# Exploring a nanobody interface with nucleoside-diphosphate kinase

The target is nucleoside-diphosphate kinase from Aphidius gifuensis, an enzyme that transfers phosphate between nucleotides. The binding site spans helices and loops, with an aromatic patch beside charged and polar residues.

Target sequence: MAENGKMTVSENNNKEKTLIMVKPDGVQRGLVGKIIQRYEEKGFKLVAIKMVWPTEELVKKHYAYHSEQPFFPALVKYICSGPVVAMVWEGFNAVKTGRIMLGTHTDFAPGTIRGDFCAHQIEKNITHGSHDLEAAKMEIKLWFSDKEIMNWTSWAEKWIYQ

Starting nanobody (VHH) sequence: EVQLVESGGGLVQPGGSLRLSCAASGGTFSSFFVGWFRQAPGKEREFVAAIIVGVGITAYADSVKGRFTISADNSKNTAYLQMNSLKPEDTAVYYCAKDLEEPDIDWGQGTLVTVSS

In silico complex, binder last:
């Protein structure tokens, strides 16, 4: 089922979902577990995960905004070159916070995934996070069926009080 | 703030060579998708070459295939564009960009390459 569109300061902000994906070289470098750990430590709820070897059709839809660029075939070839791990994380401001945690391509601040794992720079830009709320909705529907999204209640949600 | 800094531009005669460099200022270079674009006077910015760092997948504009080679050195945090057999039509400001998979591309001030007699 689709997420709520526009979020307010209501409890619907705690149900926002984003797509986080470990790209083929992130999988090859064994970073999947470290990335999962960071999102769980932040308090986000994992509601979908799968390892998939993407098809060209899927990848072309994911990166459609670059479909006219001469480098598009190389991008598609790369993402299709091996398995990826696609994940859906749920929580307060998941889209914005999820990207901050990864570090932007213009800001590799300490404490971000890209900033903290690049002692030899192998973790840089090895992940994808949905750019904005509209992208998150489209990407989640592209990579996951409704049945693959788990609607479960975390006991941690009850610790906000006190 | 991390900035991309291009260097290596200059004046060269037709048939000559130049090597452009792109380094991150004040930070570390992306280990993913980097590329070069160029803009000649009166024309739109166009793609030149790209490399997916680490796996070595490359792309080139047809106009530069066989003459230009893109590479990257993660140990030096630097991407390179080796330009051989330069022609007057290669005259342009050359821009480096990283993370080409993202919807928006940010690039720096560029470095001027002039190919003339």
């Amino acid at each position: 089922m689709a997420e709520n569109g526009k979020m307010t300061v209501s409890e619907n902000n705690n149900k926002e979902k984003t797509l986080i994906m470990v790209k083929p070289d992130g999988v090859q470098r064994g970073l999947v577990g470290k990335i999962i750990q960071r999102y769980e430590e932040k308090g986000f709820k994992l509601v979908a995960i799968k390892m998939v070897w993407p098809t060209e059709e899927l990848v072309k839809k994911h990166y459609a905004y670059h479909s006219e660029q001469p480098f598009f075939p190389a991008l598609v070839k790369y993402i299709c070159s091996g398995p990826v791990v696609a994940m859906v994380w749920e929580g307060f401001n998941a889209v914005k916070t999820g990207r901050i945690m990864l570090g932007t391509h213009t800001d590799f601040a300490p404490g971000t995934i890209r900033g903290d794992f690049c002692a030899h720079q192998i973790e840089k830009n090895i992940t994808h996070g949905s750019h904005d709320l509209e992208a998150a909705k489209m990407e989640i529907k592209l990579w996951f069926s409704d049945k693959e999204i788990m609607n479960w209640t975390s006991w941690a949600e009850k610790w906000i009080y006190q | 703030e991390v900035q991309l800094v291009e260097s290596g531009g200059g004046l060269v005669q037709p048939g000559g060579s130049l090597r452009l460099s792109c380094a991150a200022s004040g930070g570390t270079f992306s280990s993913f998708f980097v590329g070069w674009f160029r803009q000649a006077p009166g024309k739109e910015r166009e793609f030149v070459a790209a490399i997916i760092v680490g796996v070595g997948i490359t792309a080139y504009a047809d106009s530069v295939k066989g003459r230009f080679t893109i590479s990257a050195d993660n140990s030096k945090n630097t991407a390179y564009l080796q330009m051989n057999s330069l022609k007057p039509e290669d005259t342009a400001v050359y821009y480096c960009a990283k993370d080409l998979e993202e919807p928006d591309i940010d690039w720096g001030q560029g470095t001027l390459v002039t190919v003339s007699s």

All structures and binding effects described here are computed, not measured. Numbering is sequential along each chain and follows no antibody scheme. Each candidate is made by mutating the parent, the best binder so far.

## 1. F32A and E102D

In the binder's CDR1 loop, Phe32 rests against target Lys23, Tyr78 and Asn125. In CDR3, Glu102 makes a salt bridge with target Arg99 and a backbone hydrogen bond to His66.

The pair is predicted to be beneficial and becomes the parent. Asp102 keeps both interactions, while Ala32 only grazes Asn125. The pose shifts, and binder Ser30, Ser31 and Asp104 gain hydrogen bonds to target Asn125, Asp25 and His131, respectively. Removing the bulky ring may let CDR1 settle differently, although this candidate cannot separate the mutations.

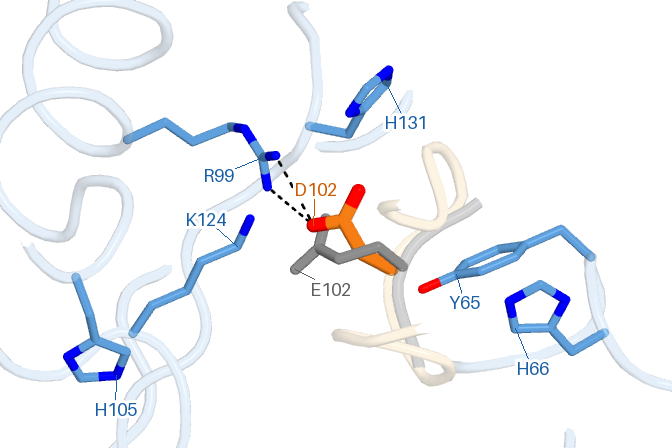
E102D near target His66 and Arg99, with the old side chain gray, the new one orange and target residues blue. Throughout, dashed lines are the polar contacts of just the one model drawn; the discussion ignores those that don't recur across predictions.

## 2. F29M

Phe29 in CDR1 makes only glancing contact with target Asn125.

Methionine here is predicted to be deleterious, so the parent stays. Met29 has no lasting contact with the target. So little contact is lost that the cause may lie within the binder, where the ring could support the loop.

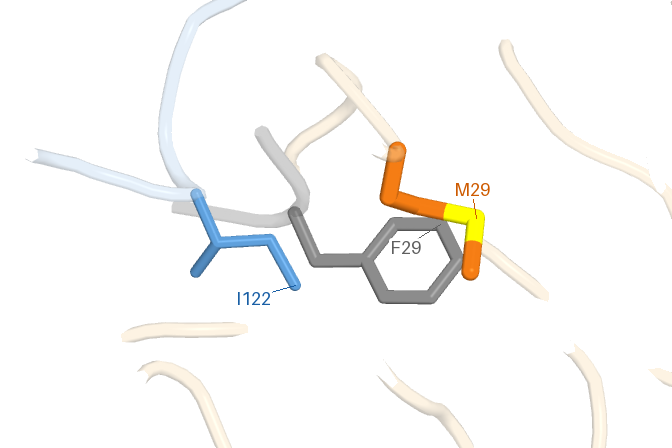
F29M near target Ile122, with the old binder superimposed on the new pose.

## 3. K98N and D104E

Both mutations fall in CDR3. Lys98 has no stable target partner, whereas Asp104 lies against target His131 and hydrogen-bonds to it.

The predicted effect is deleterious, and neither is kept. Asn98 also lacks a partner, and Glu104 merely brushes His131. In the shifted pose, binder Glu101 gains a hydrogen bond to target Asn125, but binder Ser30 and Ser31 lose their hydrogen bonds and Asp99 loses a salt bridge to target Lys124. The longer acid may fit poorly, or Lys98 may help shape the loop.

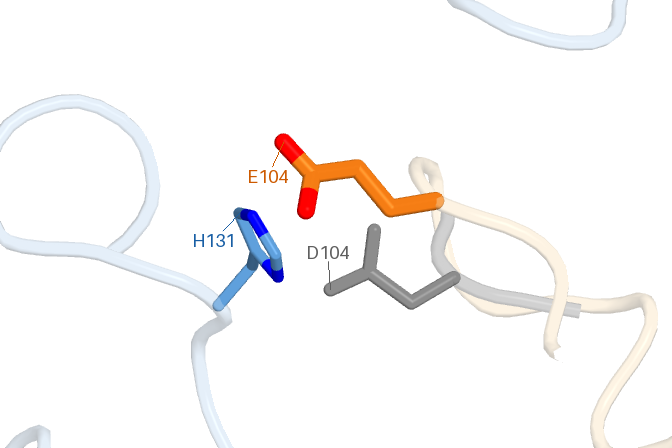
D104E beside target His131.

## 4. I57D and D102N

Ile57 in CDR2 sits against target Ala74, Lys77 and Tyr78. Binder Asp102 holds the salt bridge to target Arg99 and the backbone bond to His66.

This candidate is predicted to be strongly deleterious and is dropped. It cannot be placed reliably on the target, so its contacts are unknown. Putting a charge against a largely nonpolar helix face is a plausible cause, but the effect of D102N is not separated.

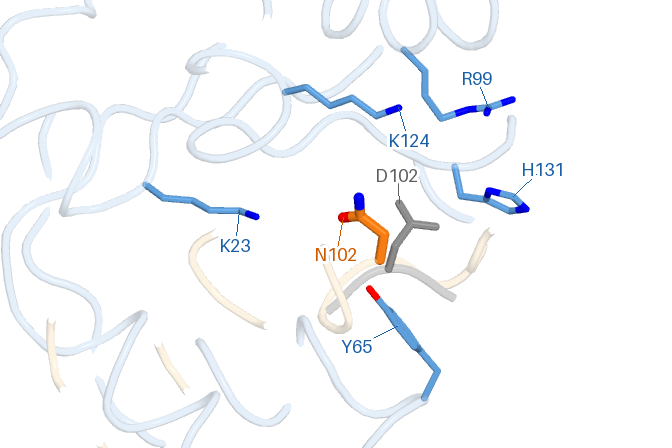
D102N with target Tyr65, Arg99 and Lys124.

## 5. G27D and D102E

Gly27 in CDR1 lightly touches target Thr106. The second mutation returns Asp102, the partner of target His66 and Arg99, to glutamate.

Together they are predicted to be neutral, leaving the parent unchanged. Asp27 skims target Lys124, Glu102 retains both interactions, and binder Asp104 loses hold of target His131. Unless the effects cancel, either acid serves at 102, which hints that F32A mattered more in candidate 1.

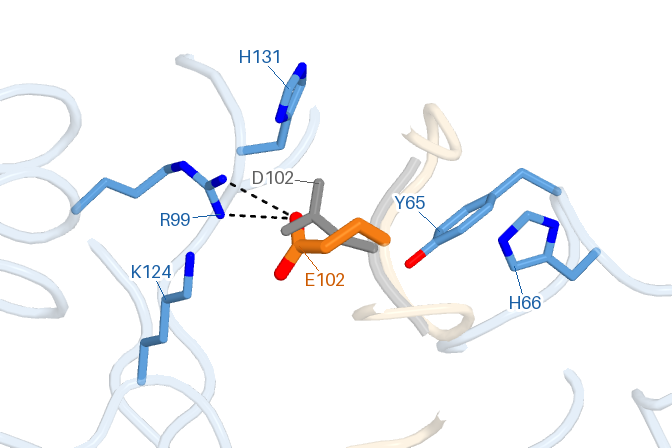
D102E among target Tyr65, His66 and Arg99.

## 6. A32T and I52L

Binder Ala32 just reaches target Asn125, and Ile52 in CDR2 leans on target Tyr78.

The prediction is strongly deleterious, and both are discarded. Thr32 presses on Asn125 and Leu52 still meets Tyr78, but binder Phe33 trades target Phe71 for Ala74. Binder Val55 and Glu101 also lose contact with target Tyr78 and Tyr63, respectively. Added bulk at 32 or altered branching at 52 may disturb neighbouring aromatic contacts.

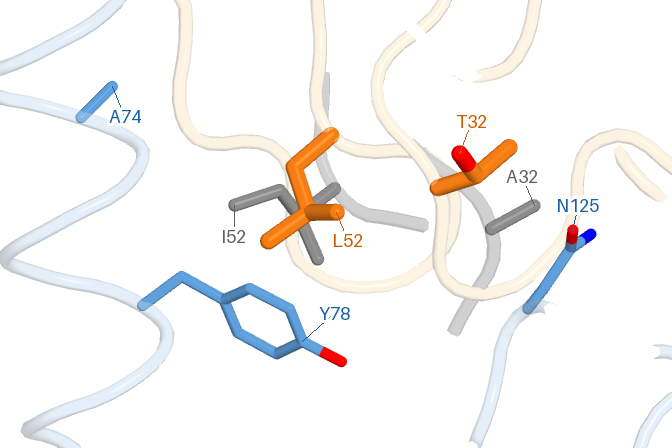
I52L and A32T with target Ala74, Tyr78 and Asn125.

## 7. S31G and P103R

Ser31 in CDR1 hydrogen-bonds to target Asp25, while Pro103 in CDR3 lies against target Tyr65 and His131.

This combination is predicted to be beneficial, and both mutations are carried forward. Gly31 lightly contacts target Asp25, Arg29, Tyr78, Asn125 and Ile126. Arg103 keeps proline's partners, and binder Asp104 gains a salt bridge to target Arg99 while losing its packing against His131. Both mutations loosen the backbone, which may help the loops fit, but neither can be credited alone.

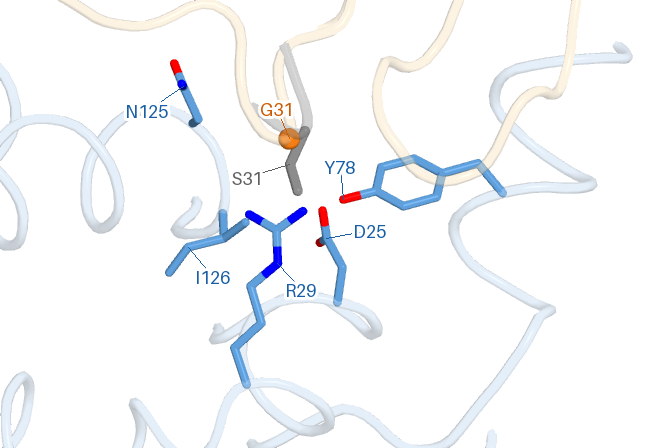
S31G near target Asp25, Arg29 and Asn125.

## 8. D102T

Binder Asp102 still pairs with target Arg99 and makes a backbone hydrogen bond to His66.

Threonine is predicted to be beneficial and joins the parent. It keeps the backbone bond and gives up the salt bridge. With binder Asp104 now engaging Arg99, another acid may be redundant, and a neutral side chain generally costs less to withdraw from water.

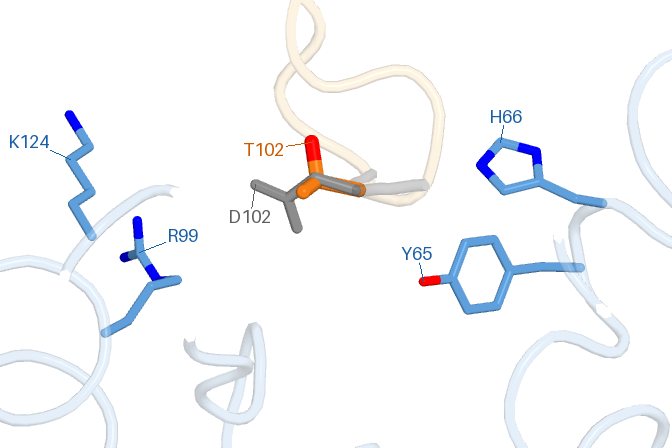
D102T beside target Tyr65, His66 and Arg99.

## 9. I57N and R103Y

Binder Ile57 covers target Ala74, Lys77 and Tyr78, and binder Arg103 rests on target Tyr65 and His131.

A strongly deleterious effect is predicted, so the parent stands. Tyr103 keeps the same partners, but Asn57 has only faint contact with Lys77 and Tyr78. Binder Ser30 leaves target Ile122, while binder Asp99 gains a salt bridge to target Lys124. Together with candidate 4, this suggests that position 57 needs a hydrophobic side chain, though neither candidate isolates it.

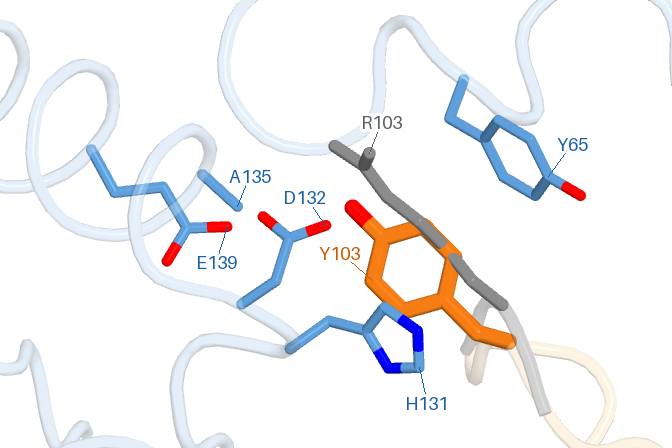
R103Y with target Tyr65, His131 and Asp132.

## 10. A32V

In the current parent, Ala32 fits against target Asn125.

This small enlargement is predicted to be strongly deleterious and is rejected. Val32 still contacts Asn125, but the pose moves: binder Thr28 and Ser30 lose target Ile122, and binder Val55 loses target Asp25. Valine branches close to the backbone, like the threonine in candidate 6, and that shape probably crowds this spot.

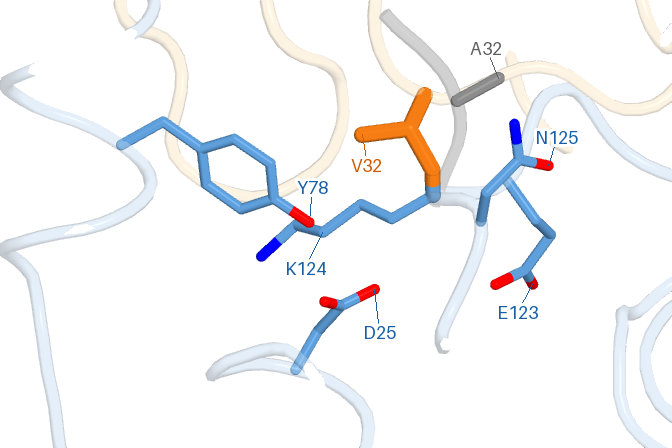
A32V among target Asp25, Tyr78 and Asn125.

## 11. G31D and R103Y

Binder Gly31 grazes target Asp25, Arg29, Asn125 and Ile126, while binder Arg103 contacts target Tyr65 and His131.

The mutations are predicted to be deleterious and are not retained. Asp31 touches Ile126 and forms a salt bridge with Arg29, but also presses against the negatively charged Asp25. Binder Ser30 loses its contacts with target Arg29 and Ile122, and binder Lys98 approaches the like-charged target Lys124. Since Tyr103 preserves its contacts, repulsion is a reasonable explanation, though tyrosine may contribute.

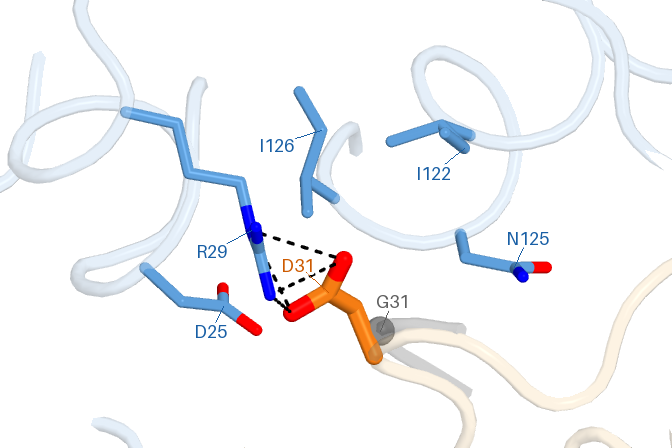
G31D near target Asp25, Arg29 and Ile126.

## 12. D104E

Binder Asp104 forms a salt bridge with target Arg99 and a hydrogen bond with His131.

Lengthening it is predicted to be deleterious, so aspartate stays. Glu104 keeps the salt bridge but touches His131 without the hydrogen bond, and binder Ser30 loses target Ile122. With charge unchanged, the extra methylene probably spoils the geometry, consistent with candidate 3.

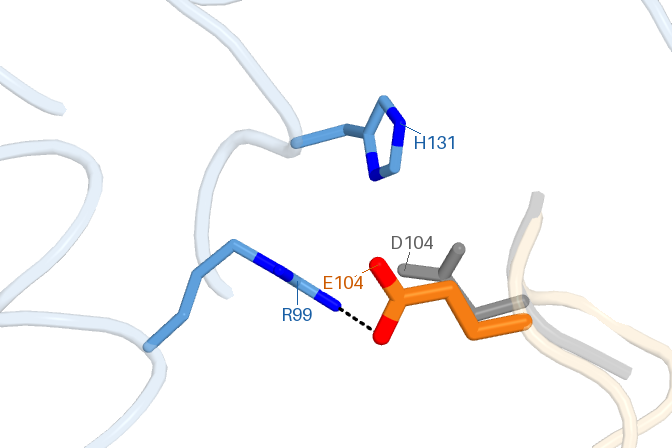
D104E with target Arg99 and His131.

## 13. I52P and L100F

Binder Ile52 meets target Tyr78. In CDR3, Leu100 lies on target Phe71 and makes a backbone hydrogen bond to His66.

Here the predicted outcome is strongly deleterious, and the parent is kept. Both new side chains retain their aromatic partners, but binder positions 100 and 102 lose their backbone bonds to His66, and Glu101 loses target Tyr63. The larger ring may displace CDR3, while proline may distort CDR2.

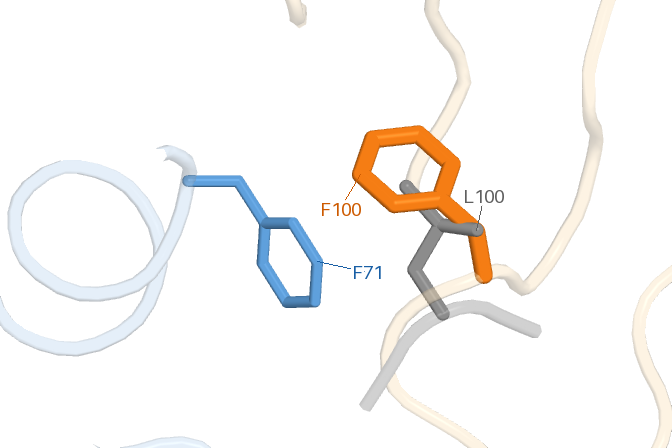
L100F beside target Phe71.

## 14. A59P

Ala59 in CDR2 sits against target Phe71.

Proline is predicted to be strongly deleterious and is not adopted. It reaches both Phe71 and Ala74, yet the pose shifts. Binder Thr28 and Ala32 lose interactions with target Asn125, and binder Ser30 loses its hydrogen bond to target Arg29. Proline's rigid ring may tilt the binder, adding local contact at the expense of CDR1.

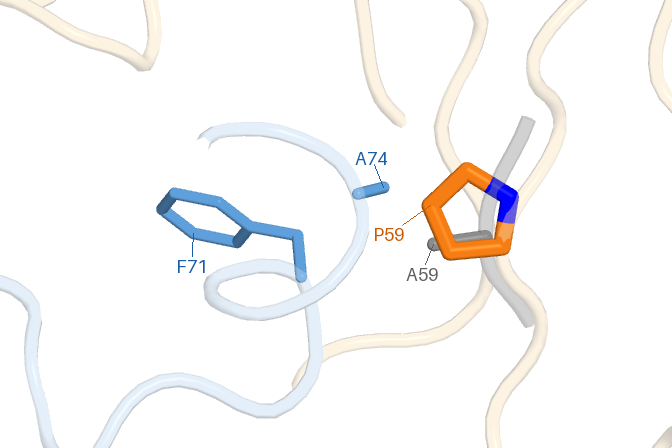
A59P near target Phe71 and Ala74.

## 15. G31S and A32G

Binder Gly31 skims target Asp25, Arg29, Asn125 and Ile126, and its neighbour Ala32 rests on Asn125.

The candidate is predicted to be strongly deleterious and is set aside. In a changed pose, Ser31 makes a backbone-to-backbone hydrogen bond with target Glu123, while Gly32 only brushes target residues 122 to 125. Binder Thr28 loses target Gln121, Ile122 and Asn125. The alanine methyl, the glycine at 31, or both may be needed to seat CDR1.

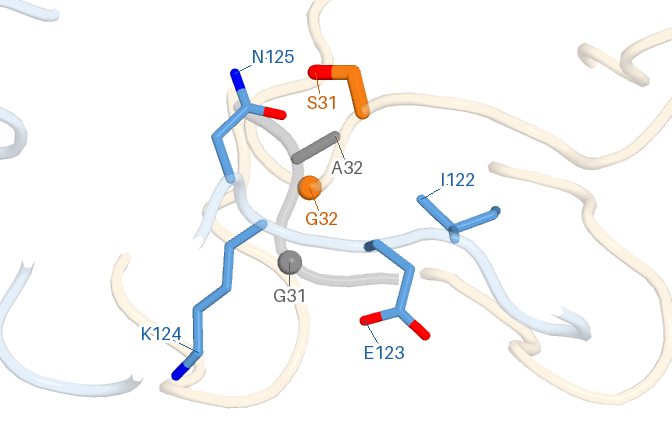
G31S and A32G near target Glu123 and Asn125, with the old binder superimposed on the new pose.

## 16. V55F and L100M

Val55 in CDR2 contacts target Asp25 and Tyr78. Binder Leu100 touches target Phe71 and has a backbone bond to His66.

These mutations are predicted to be strongly deleterious, and neither is kept. Met100 preserves leucine's interactions, and Phe55 adds target Pro24 and Ser81. The pose shifts, bringing new contacts that include a salt bridge from binder Asp106 to target Lys124. However, binder Thr28 and Lys98 lose hydrogen bonds to target Asn125, and binder Ser30 loses target Ile122. The bulky ring may lever the binder out of position, although methionine's role is unresolved.

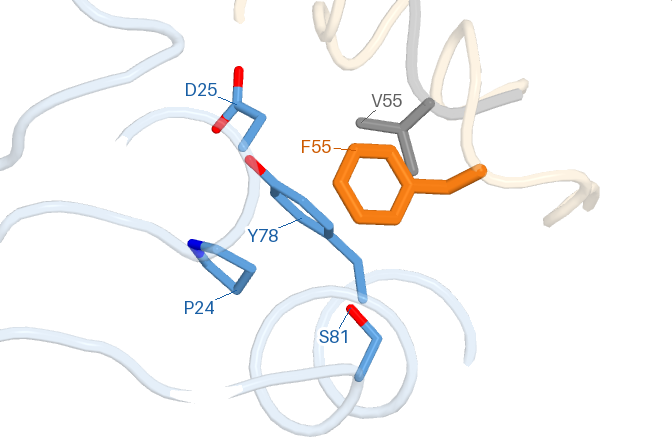
V55F with target Pro24, Asp25, Tyr78 and Ser81.

## What this target wants from a binder

Candidate 8 is the best design, carrying S31G, F32A, E102T and P103R relative to the start. Together these are predicted to be strongly beneficial, and the interface is modelled with confidence.

Final sequence: EVQLVESGGGLVQPGGSLRLSCAASGGTFSGAFVGWFRQAPGKEREFVAAIIVGVGITAYADSVKGRFTISADNSKNTAYLQMNSLKPEDTAVYYCAKDLETRDIDWGQGTLVTVSS

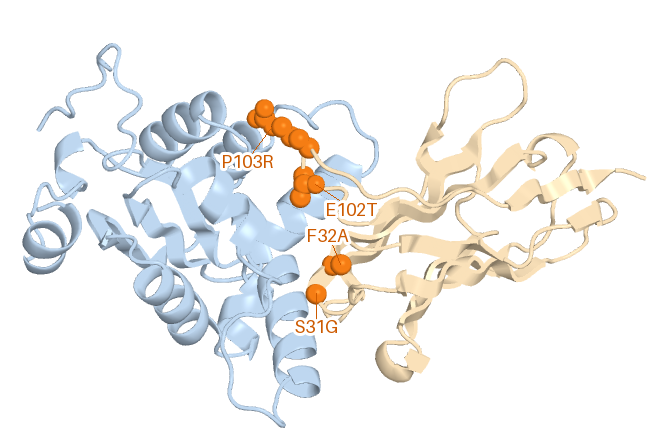
The final complex, with the target pale blue, the binder pale orange and side chains that differ from the start as orange spheres.

The predictions favor hydrophobic cover over target Phe71, Leu75 and Tyr78, supplied by binder Phe33, framework Phe37 and Phe47, and Ile52, Val55, Ile57, Ala59 and Leu100. In CDR3, they favor backbone hydrogen bonds to target Tyr65 and His66, neutral threonine at 102, and a short acid at 104 for target Arg99 and His131. Binder Glu101 pairs with target Lys23 but is never varied, and the benefit of Arg103 is not separated from that of Gly31. In CDR1, the favored arrangement is glycine at 31 and alanine at 32, with Thr28 and Ser30 engaging target Ile122 and Asn125.

The predictions argue most directly against Met29, Val32, Pro59 and Glu104 in the binder. Paired mutations also cast doubt on polar residues at 57, an acid at 31, extra bulk at 55, and replacements at 52 or 100. Overall, they favor side chains that keep all three loops seated over those that add a local contact while displacing others.